Designing a minibinder against YbeY

How can a small protein grip a surface where acidic side chains lie among exposed hydrophobic ones? Covering nonpolar groups is favorable, but taking water away from a carboxylate is costly unless a polar partner replaces it. This is the problem posed by our site on the endoribonuclease YbeY from Actinomycetota.

Target sequence: MSIEIANESGADVDTDAVLAVARHALDEMGVNQLAELSVLLVDIDYMAELNHRWMGGDGPTDVLAFPMDEGSVDHGPGENAAAGAEPALLGDIVLCPEVAAKQAVTAGHSTADELHLLTVHGVLHLLGYDHAEPEEEREMFALQARLLASWRSTRSR

Starting binder, 77 residues: SPEREAEKRELRGMISRKKAGIRQFAGNLAEVQAALANPGVGKKRRKELEAREHRLKFLIFMLEERLKRVKRQLAAL

Predicted complex (target, then binder):
Amino acid sequence: MSIEIANESGADVDTDAVLAVARHALDEMGVNQLAELSVLLVDIDYMAELNHRWMGGDGPTDVLAFPMDEGSVDHGPGENAAAGAEPALLGDIVLCPEVAAKQAVTAGHSTADELHLLTVHGVLHLLGYDHAEPEEEREMFALQARLLASWRSTRSR
Amino acid sequence: SPEREAEKRELRGMISRKKAGIRQFAGNLAEVQAALANPGVGKKRRKELEAREHRLKFLIFMLEERLKRVKRQLAAL
Repeated sequence: MSIEIANESGADVDTDAVLAVARHALDEMGVNQLAELSVLLVDIDYMAELNHRWMGGDGPTDVLAFPMDEGSVDHGPGENAAAGAEPALLGDIVLCPEVAAKQAVTAGHSTADELHLLTVHGVLHLLGYDHAEPEEEREMFALQARLLASWRSTRSR
Repeated sequence: SPEREAEKRELRGMISRKKAGIRQFAGNLAEVQAALANPGVGKKRRKELEAREHRLKFLIFMLEERLKRVKRQLAAL
């Protein structure tokens, strides 16, 4: 399992913890151990530019997830990653700690907690959990909650 | 040291896979661009091809940025 992480946000972030929660999510979802993930932490201006230029969004956002699945055949959530697919670039997760900090205040938890939540959310998006149907949305949020809970219960270095 | 050599090997593997991904997406992009050059393509298909072209350009951009970062990491070892 190869996870590249870089903090270019200027914020003080425990990137070891972010990497660890991402690895935990990939392992629990049965992703092939040869898979690659890239995680980038960026400042608010870079996120706003990235979101505007490439996603058509206005302003910054908390997380963007970009699957590297162009040309892939249509598969169900987790099946491609869990079925022992060849080593592949899963994609990129881009996080904005400044936006996460603002959301953490509203959510009533720490910035670190919010970043861990957003990291798991991004991993599930890369694995194809992004359905509009209410049942599939509930499944994604249930998985997210379970992954975070199990991560916290098994935290050790 | 054995740890440093293992780290270099991992980074070289990452570089190799990112280059391969760039080559694959660049090939797909060339095919999409060739299809867009056909004056007979309909409006709906043209919009689909343009969306795919945009996504491929973005994926290549992200891979090239990550490739630069990994190359800097390897050079620093």

All structures here are computed, and each outcome reflects a prediction about the interface, not a measured affinity.

At the start, the binder's second helix makes most of the contacts. Its Phe58, Leu59, Phe61, Met62 and Leu63 cover a patch that includes target Trp54, Phe66 and Met68, while basic residues on both helices pair with target carboxylates. Each variant is compared with the parent sequence, meaning the best design so far. Mutations are always in the binder, and residues belong to the binder unless assigned to the target.

1. Arg45Glu + Lys57Ala leaves predicted binding about the same. Position 45, in the second helix, has no lasting contact with either side chain. Position 57 rests against target Trp54 as lysine or alanine, suggesting that the long, charged chain is dispensable there. The starting design remains the parent sequence.

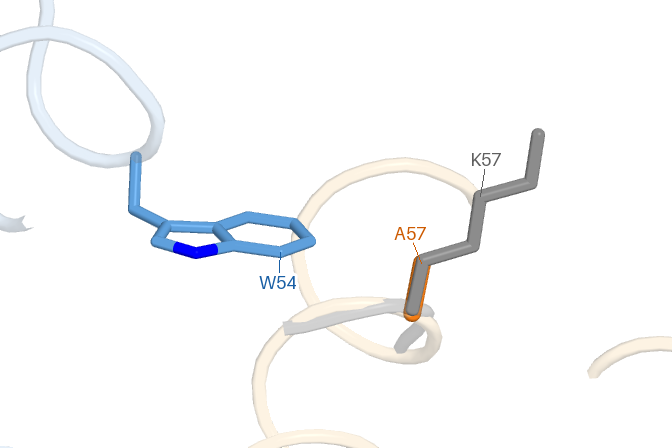
Lys57Ala beside target Trp54, with the old side chain in gray, the new one in orange and the target in blue. Throughout, dashed lines are the polar contacts of just the one model drawn; a bond that most other predictions lack is treated as absent in the text.

2. Gln24Glu + Val70Asn is expected to be a stronger binder. Position 24, in the first helix, stays out of steady contact. On the second helix, Val70 only grazes target Glu4, whereas Asn70 hydrogen-bonds to it, and Met14 now settles against the same glutamate. An amide plausibly suits this carboxylate better than a hydrocarbon does. Both mutations enter the parent sequence.

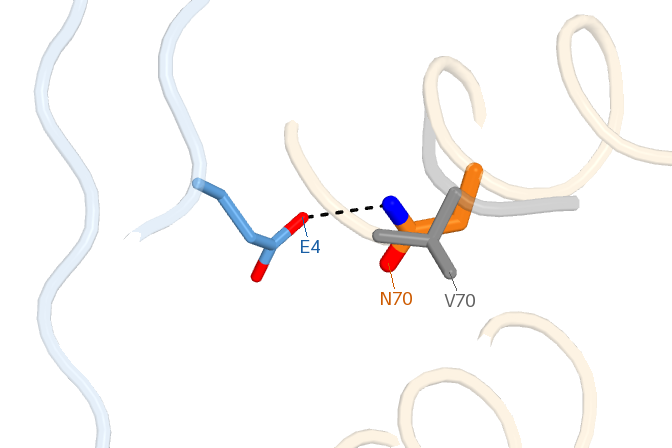
Val70Asn beside target Glu4.

3. Lys57Ala + Asn70Val is predicted to diminish binding. Ala57 still touches target Trp54, but valine gives up the hydrogen bond to target Glu4, and an added salt bridge from Lys18 to target Glu36 does not rescue the design. Since Lys57Ala appears harmless in variant 1, losing Asn70 is the likelier cause.

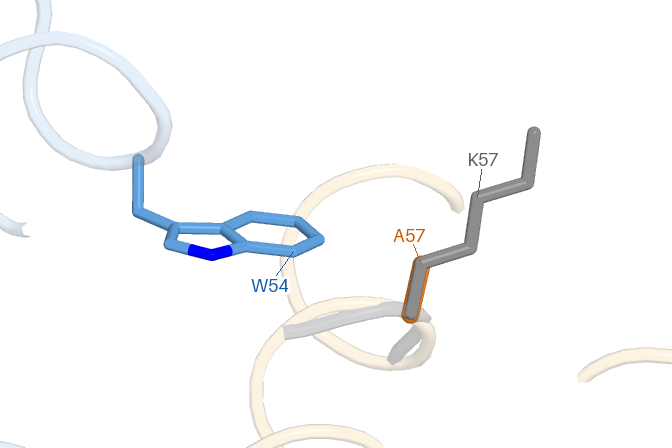
Lys57Ala next to target Trp54.

4. Met14Asp + Lys18Ser is expected to be a much weaker binder. In the parent sequence, both first-helix residues engage target Glu4, methionine by packing and lysine by a salt bridge. Ser18 makes no steady contact, and Asp14 brings a negative charge close to target Glu4 and Glu36. Repulsion is a reasonable explanation, though the pair does not isolate it.

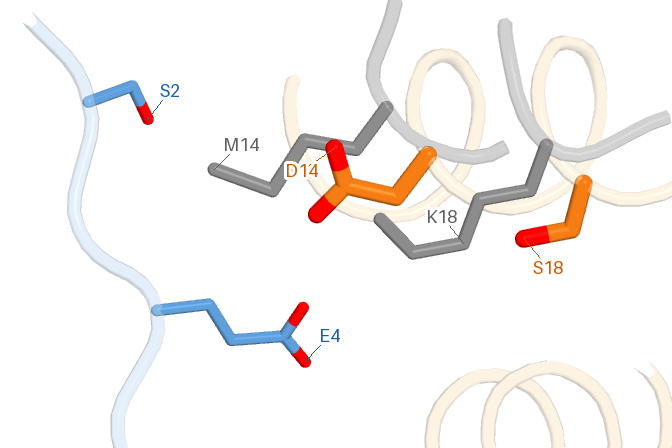
Met14Asp + Lys18Ser with target Ser2 and Glu4.

5. Phe61Lys + Arg69Ala sharply diminishes predicted binding. In the parent sequence, Phe61 lies against target Trp54, while Arg69, farther along the second helix, pairs with target Glu8 and touches target Leu40. The variant cannot be placed reliably on the target, so its contacts are unknown. Either loss could matter.

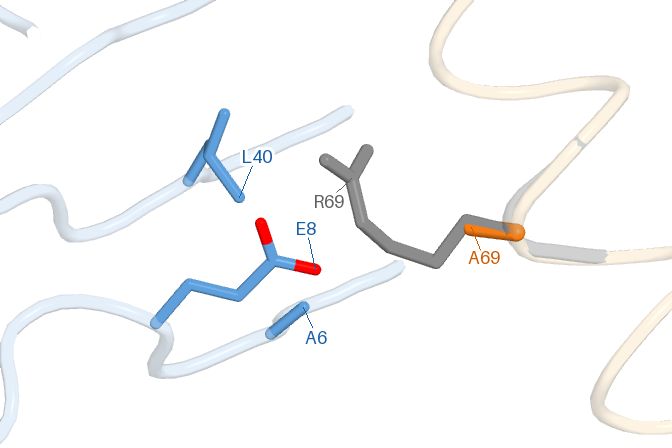
Arg69Ala near target Ala6, Glu8 and Leu40, with the variant overlaid on the parent's pose.

6. Lys18Arg + Met62Val is expected to give a weaker binder. Arg18 keeps the salt bridge to target Glu4 and adds one to target Glu36. However, where Met62 fits against target Phe66 and Asp92, the shorter valine only brushes target Met68 and Asp92. Extra charge pairing apparently cannot make up for lost packing, and β-branched valine is also a poorer helix former.

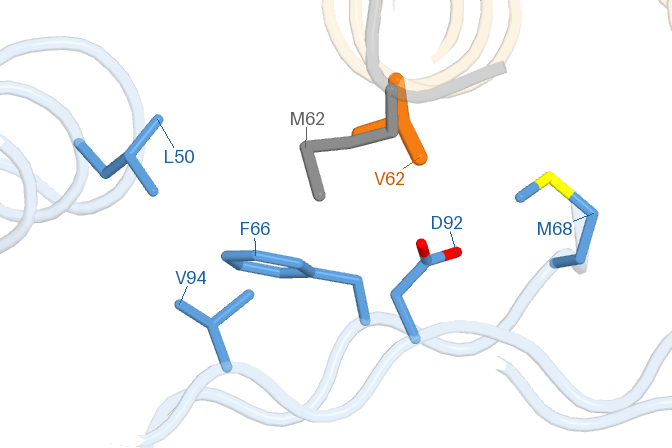
Met62Val among target Phe66, Met68 and Asp92.

7. Lys18Ala + Lys57Ala is predicted to boost binding. Ala57 preserves the contact with target Trp54, while Ala18 gives up the salt bridge to target Glu4. Arg69 now pairs with that glutamate, Arg66 pairs with target Glu36, and Leu59 reaches target Asp69. Removing Lys18 may let the arginines rearrange, and alanine favors helices, but neither mutation is tested alone. The result also points toward Asp14 as the problem in variant 4. Both alanines join the parent sequence.

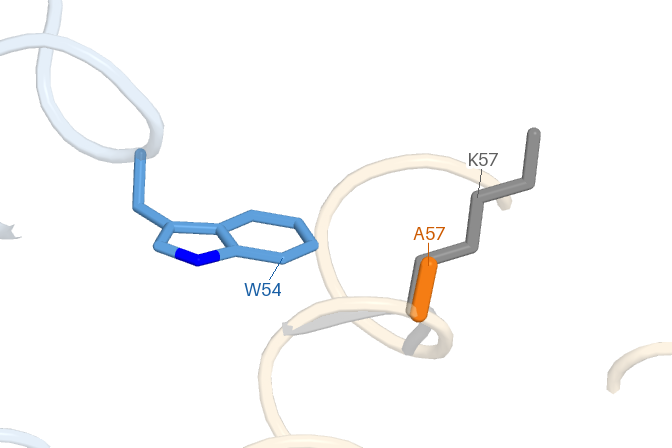
Lys57Ala and target Trp54.

8. With Asn28His + Arg66His, a far weaker binder is expected. In the parent sequence, Asn28 on the first helix hydrogen-bonds to target Glu70. Arg66 bridges target Glu36 and Asp92 and hydrogen-bonds to the backbone of target Gly91. No dependable complex emerges for the variant, but histidine, shorter and mostly neutral, seems unlikely to reproduce arginine's network.

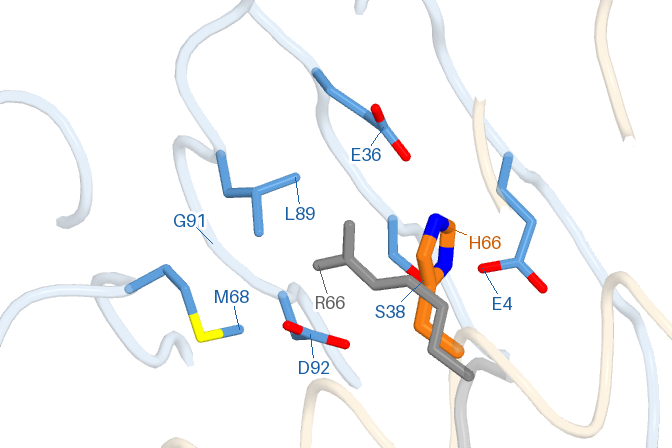
Arg66His near target Glu36, Gly91 and Asp92, with the variant overlaid on the parent's pose.

9. Phe25Asp + Phe58Trp is predicted to diminish binding greatly. Trp58 retains phenylalanine's contacts with target Trp54 and Phe66. On the first helix, Phe25 covers target Met68 and Glu70, whereas Asp25 scarcely reaches the methionine. Asn28 also loses target Glu70, and Arg55 loses its backbone hydrogen bond to target Pro67. Placing a carboxylate by this acidic loop is the more obvious fault, although tryptophan's bulk may contribute.

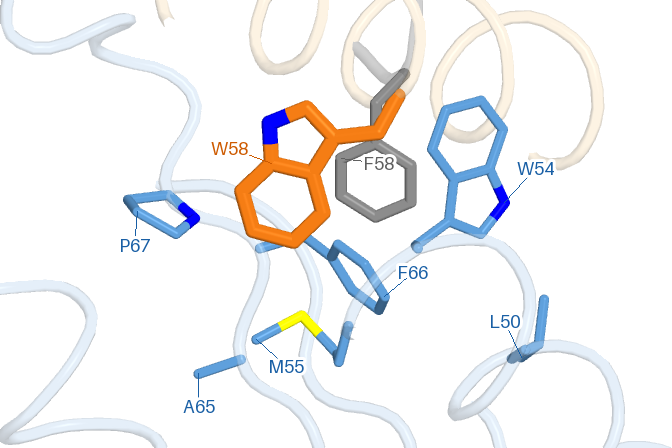
Phe58Trp among target Leu50, Trp54 and Phe66.

10. Leu59Lys + Arg69His is expected to be a much weaker binder. Lys59 keeps leucine's contact with target Met68 but exchanges packing against target Asp69 for a salt bridge to target Asp92. His69 touches target Ala6 and hydrogen-bonds to target Glu8, without arginine's links to target Glu4, Ser38 and Leu40. The binder shifts, and Phe25 and Asn28 lose target Glu70. The new salt bridge seems to be outweighed by the wider disruption.

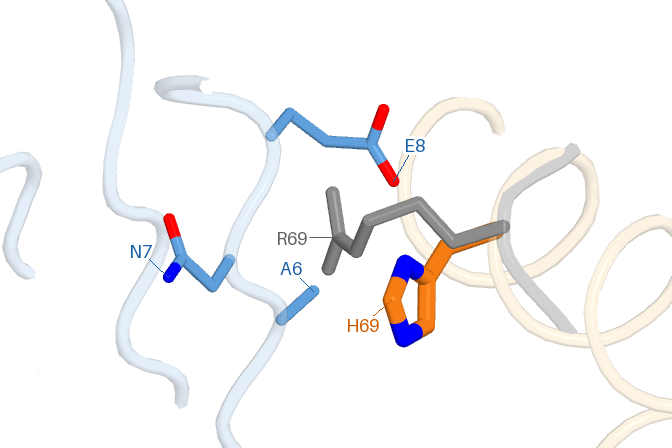
Arg69His near target Ala6, Asn7 and Glu8, with the parent binder overlaid on the new pose.

11. Arg69Tyr + Gln73Phe strongly diminishes modelled binding. Tyr69 lies against target Ala6, Glu8 and Leu40. Near the end of the second helix, Phe73 covers target Glu4, Ile5 and Ala6, which glutamine only skims. Yet target Glu4 loses both its salt bridge with Arg69 and its hydrogen bond with Asn70. Covering a carboxylate while removing its polar partners probably costs more than the packing returns.

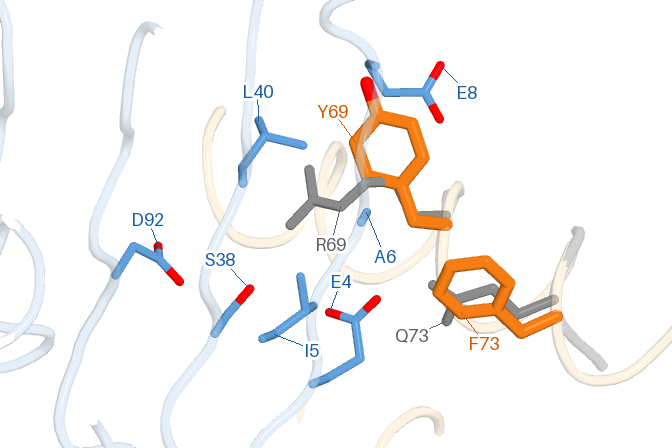
Arg69Tyr + Gln73Phe with target Glu4, Ile5, Ala6, Glu8 and Leu40.

12. Arg17Tyr + Arg66Thr is expected to make a far weaker binder. The two arginines converge on target Glu36 from different helices in the parent sequence, with Arg17 also touching target Pro87 and Arg66 pairing with target Asp92. The variant's placement is uncertain, but neither neutral replacement can form a salt bridge. As in variant 8, a large setback accompanies the loss of Arg66.

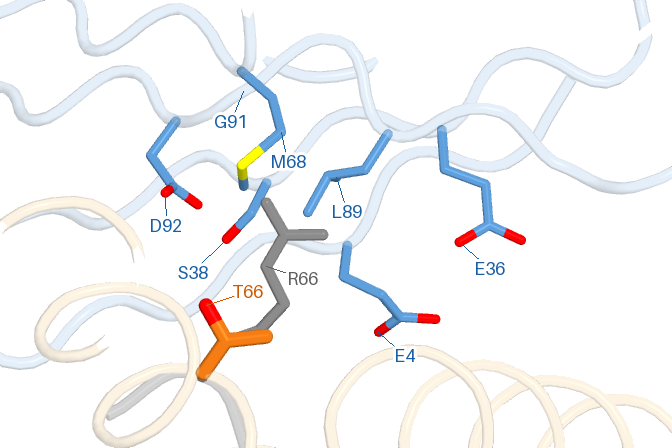
Arg66Thr near target Glu36, Gly91 and Asp92.

13. For Arg17Leu + Phe58Ile, predicted binding is greatly diminished. Leucine cannot supply Arg17's charge to target Glu36, and isoleucine lacks the flat ring that Phe58 presents to target Trp54 and Phe66. With two changes and no trustworthy bound structure, we cannot tell which matters more.

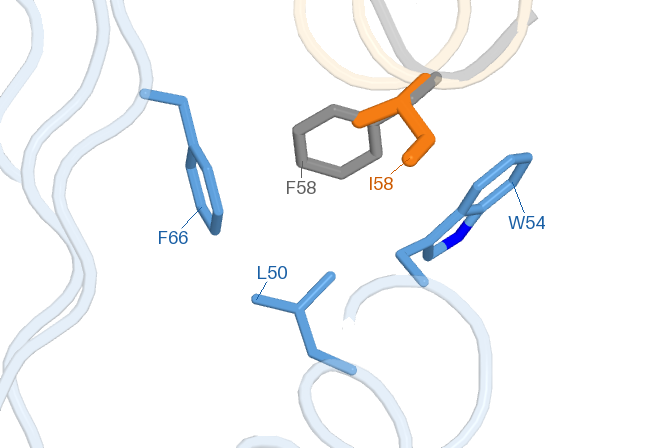
Phe58Ile near target Leu50, Trp54 and Phe66, with the variant overlaid on the parent's pose.

14. Phe25Leu + Leu59Met is expected to bind about as well as the parent sequence, which is retained. Leu25 keeps target Glu70 but loses target Met68, while Met59 holds target Met68 and Asp69 and extends to target Glu70. Arg55 loses hydrogen bonds to the backbone of target Pro67 and Asp69. Compared with variants 9 and 10, this suggests that positions 25 and 59 tolerate new shapes if they stay hydrophobic.

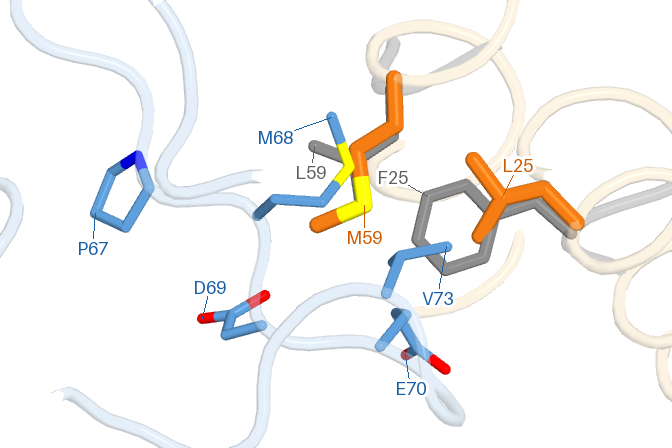
Phe25Leu + Leu59Met along target Pro67, Met68, Asp69 and Glu70.

15. Phe58Arg + Phe61Tyr is predicted to diminish binding severely. Both phenylalanines contact target Trp54 in the parent sequence, and Phe58 also meets target Phe66. The variant yields no reliable arrangement to inspect. Introducing a charge into this aromatic cluster looks more disruptive than adding a hydroxyl, but that is chemical inference alone.

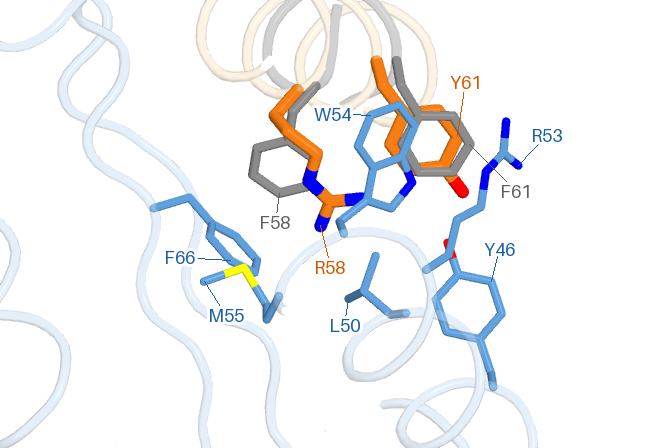
Phe58Arg + Phe61Tyr near target Leu50, Trp54 and Phe66, with the variant overlaid on the parent's pose.

16. Arg52Val + Leu63Arg is expected to be a much weaker binder. On the second helix, Val52 forfeits a salt bridge to target Glu70. Arg63 leaves leucine's partner, target Met68, to touch target Leu89 and pair with target Asp92. Although Arg55 picks up a salt bridge to target Glu70, Phe25 and Asn28 lose that residue. As in variant 10, an added ion pair does not appear to offset disturbed contacts along the target loop.

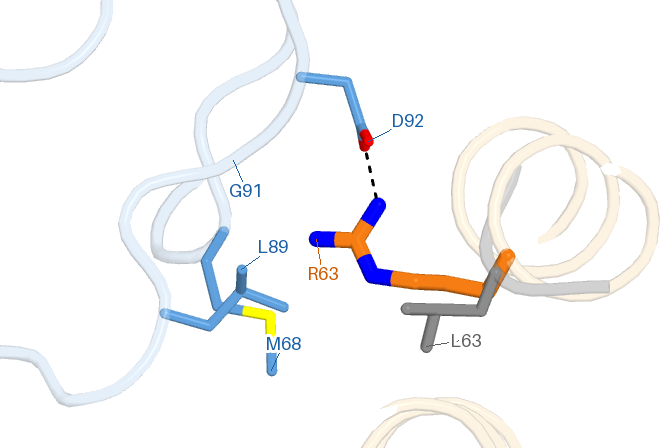
Leu63Arg among target Met68, Leu89, Gly91 and Asp92.

17. Glu10Thr + Leu56Lys diminishes predicted binding. Glu10, on the first helix, has only a glancing contact with target Ser2 and Ile3, and threonine has no steady one. Leu56, on the second, leans on target Glu70, but lysine fails to engage it despite the opposite charge. Phe25 and Asn28 again lose this glutamate as Arg55 pairs with it, so leucine may help hold it in position.

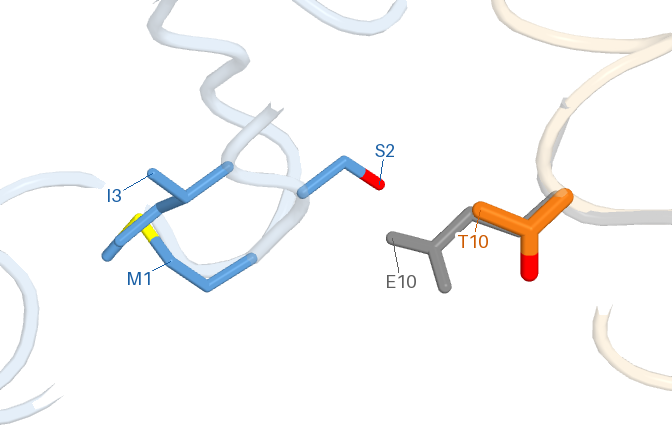
Glu10Thr beside target Met1, Ser2 and Ile3.

18. From Asn28Gly + Arg69Ala, a far weaker binder is expected. Glycine removes the amide that bonds to target Glu70 and may loosen the first helix. Alanine lacks the length and charge with which Arg69 engages target Glu4, Glu8, Ser38 and Leu40. The new complex is too uncertain to interpret, but variants 5, 10 and 11 likewise cast suspicion on replacing Arg69.

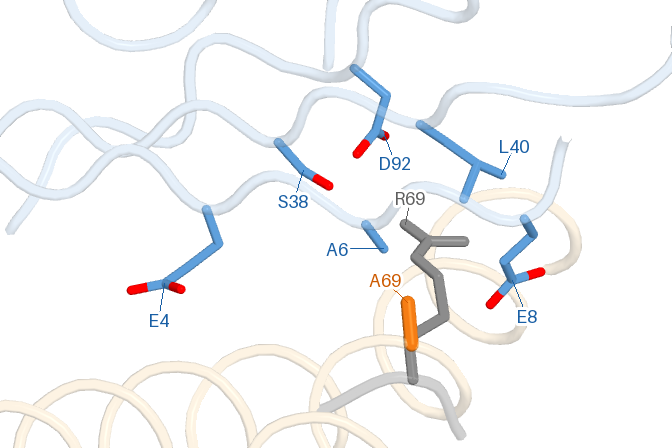
Arg69Ala with target Glu4, Glu8, Ser38 and Leu40.

19. Ala57Ile + Phe61Lys is predicted to diminish binding greatly. Both original residues touch target Trp54, and the variant has no credible bound position. Phe61Lys also occurs in variant 5, making loss of the ring the shared suspect, although branched isoleucine could fit poorly where lysine and alanine are accepted.

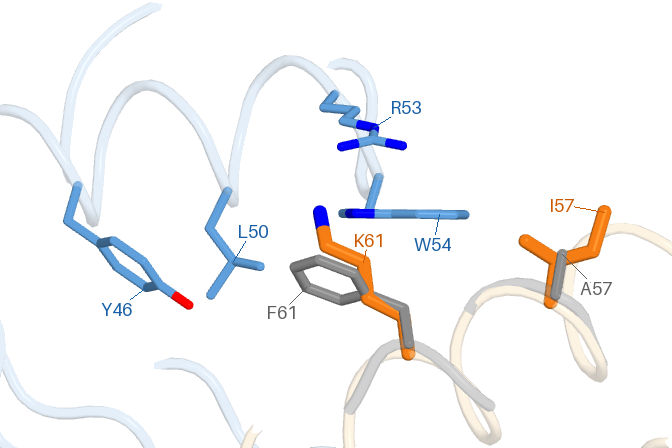
Ala57Ile + Phe61Lys near target Leu50, Arg53 and Trp54, with the variant overlaid on the parent's pose.

The best design overall is variant 7, which carries Lys18Ala + Gln24Glu + Lys57Ala + Val70Asn and is expected to be a much stronger binder than the starting design.

Final sequence: SPEREAEKRELRGMISRAKAGIREFAGNLAEVQAALANPGVGKKRRKELEAREHRLAFLIFMLEERLKRNKRQLAAL

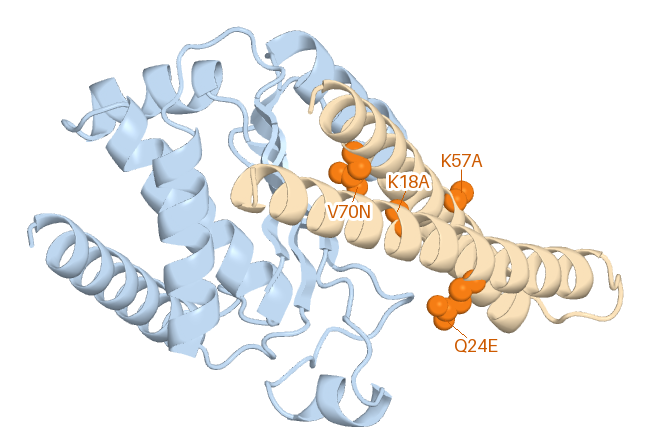
The final complex, with the target in pale blue, the binder in pale orange and side chains that differ from the start as orange spheres.

What, then, does YbeY want from a binder? Because the mutations come in pairs, preferences at single positions remain inferences. The predictions favor a hydrophobic center, with Phe58 and Phe61 against target Trp54 and a long nonpolar side chain, Met62, reaching target Phe66. Along the target loop from Met68 to Glu70, they favor nonpolar residues at binder positions 25, 56, 59 and 63, with some freedom of shape at 25 and 59. Asn28, Arg52 and Arg55 supply that loop's polar partners.

Over the target's acidic strands, the predictions favor arginines at 17 and 66 for target Glu36, with Arg66 also serving target Asp92, and Arg69 and the hydrogen-bond donor Asn70 for target Glu4. Alanine suffices at 18 and 57. They disfavor acidic residues at 14 and 25, charges in place of the hydrophobic contacts, and aromatic rings that cover a carboxylate at the expense of its polar partners. Even on this acidic surface, positive charge is predicted to help only where it fits without disturbing the packing.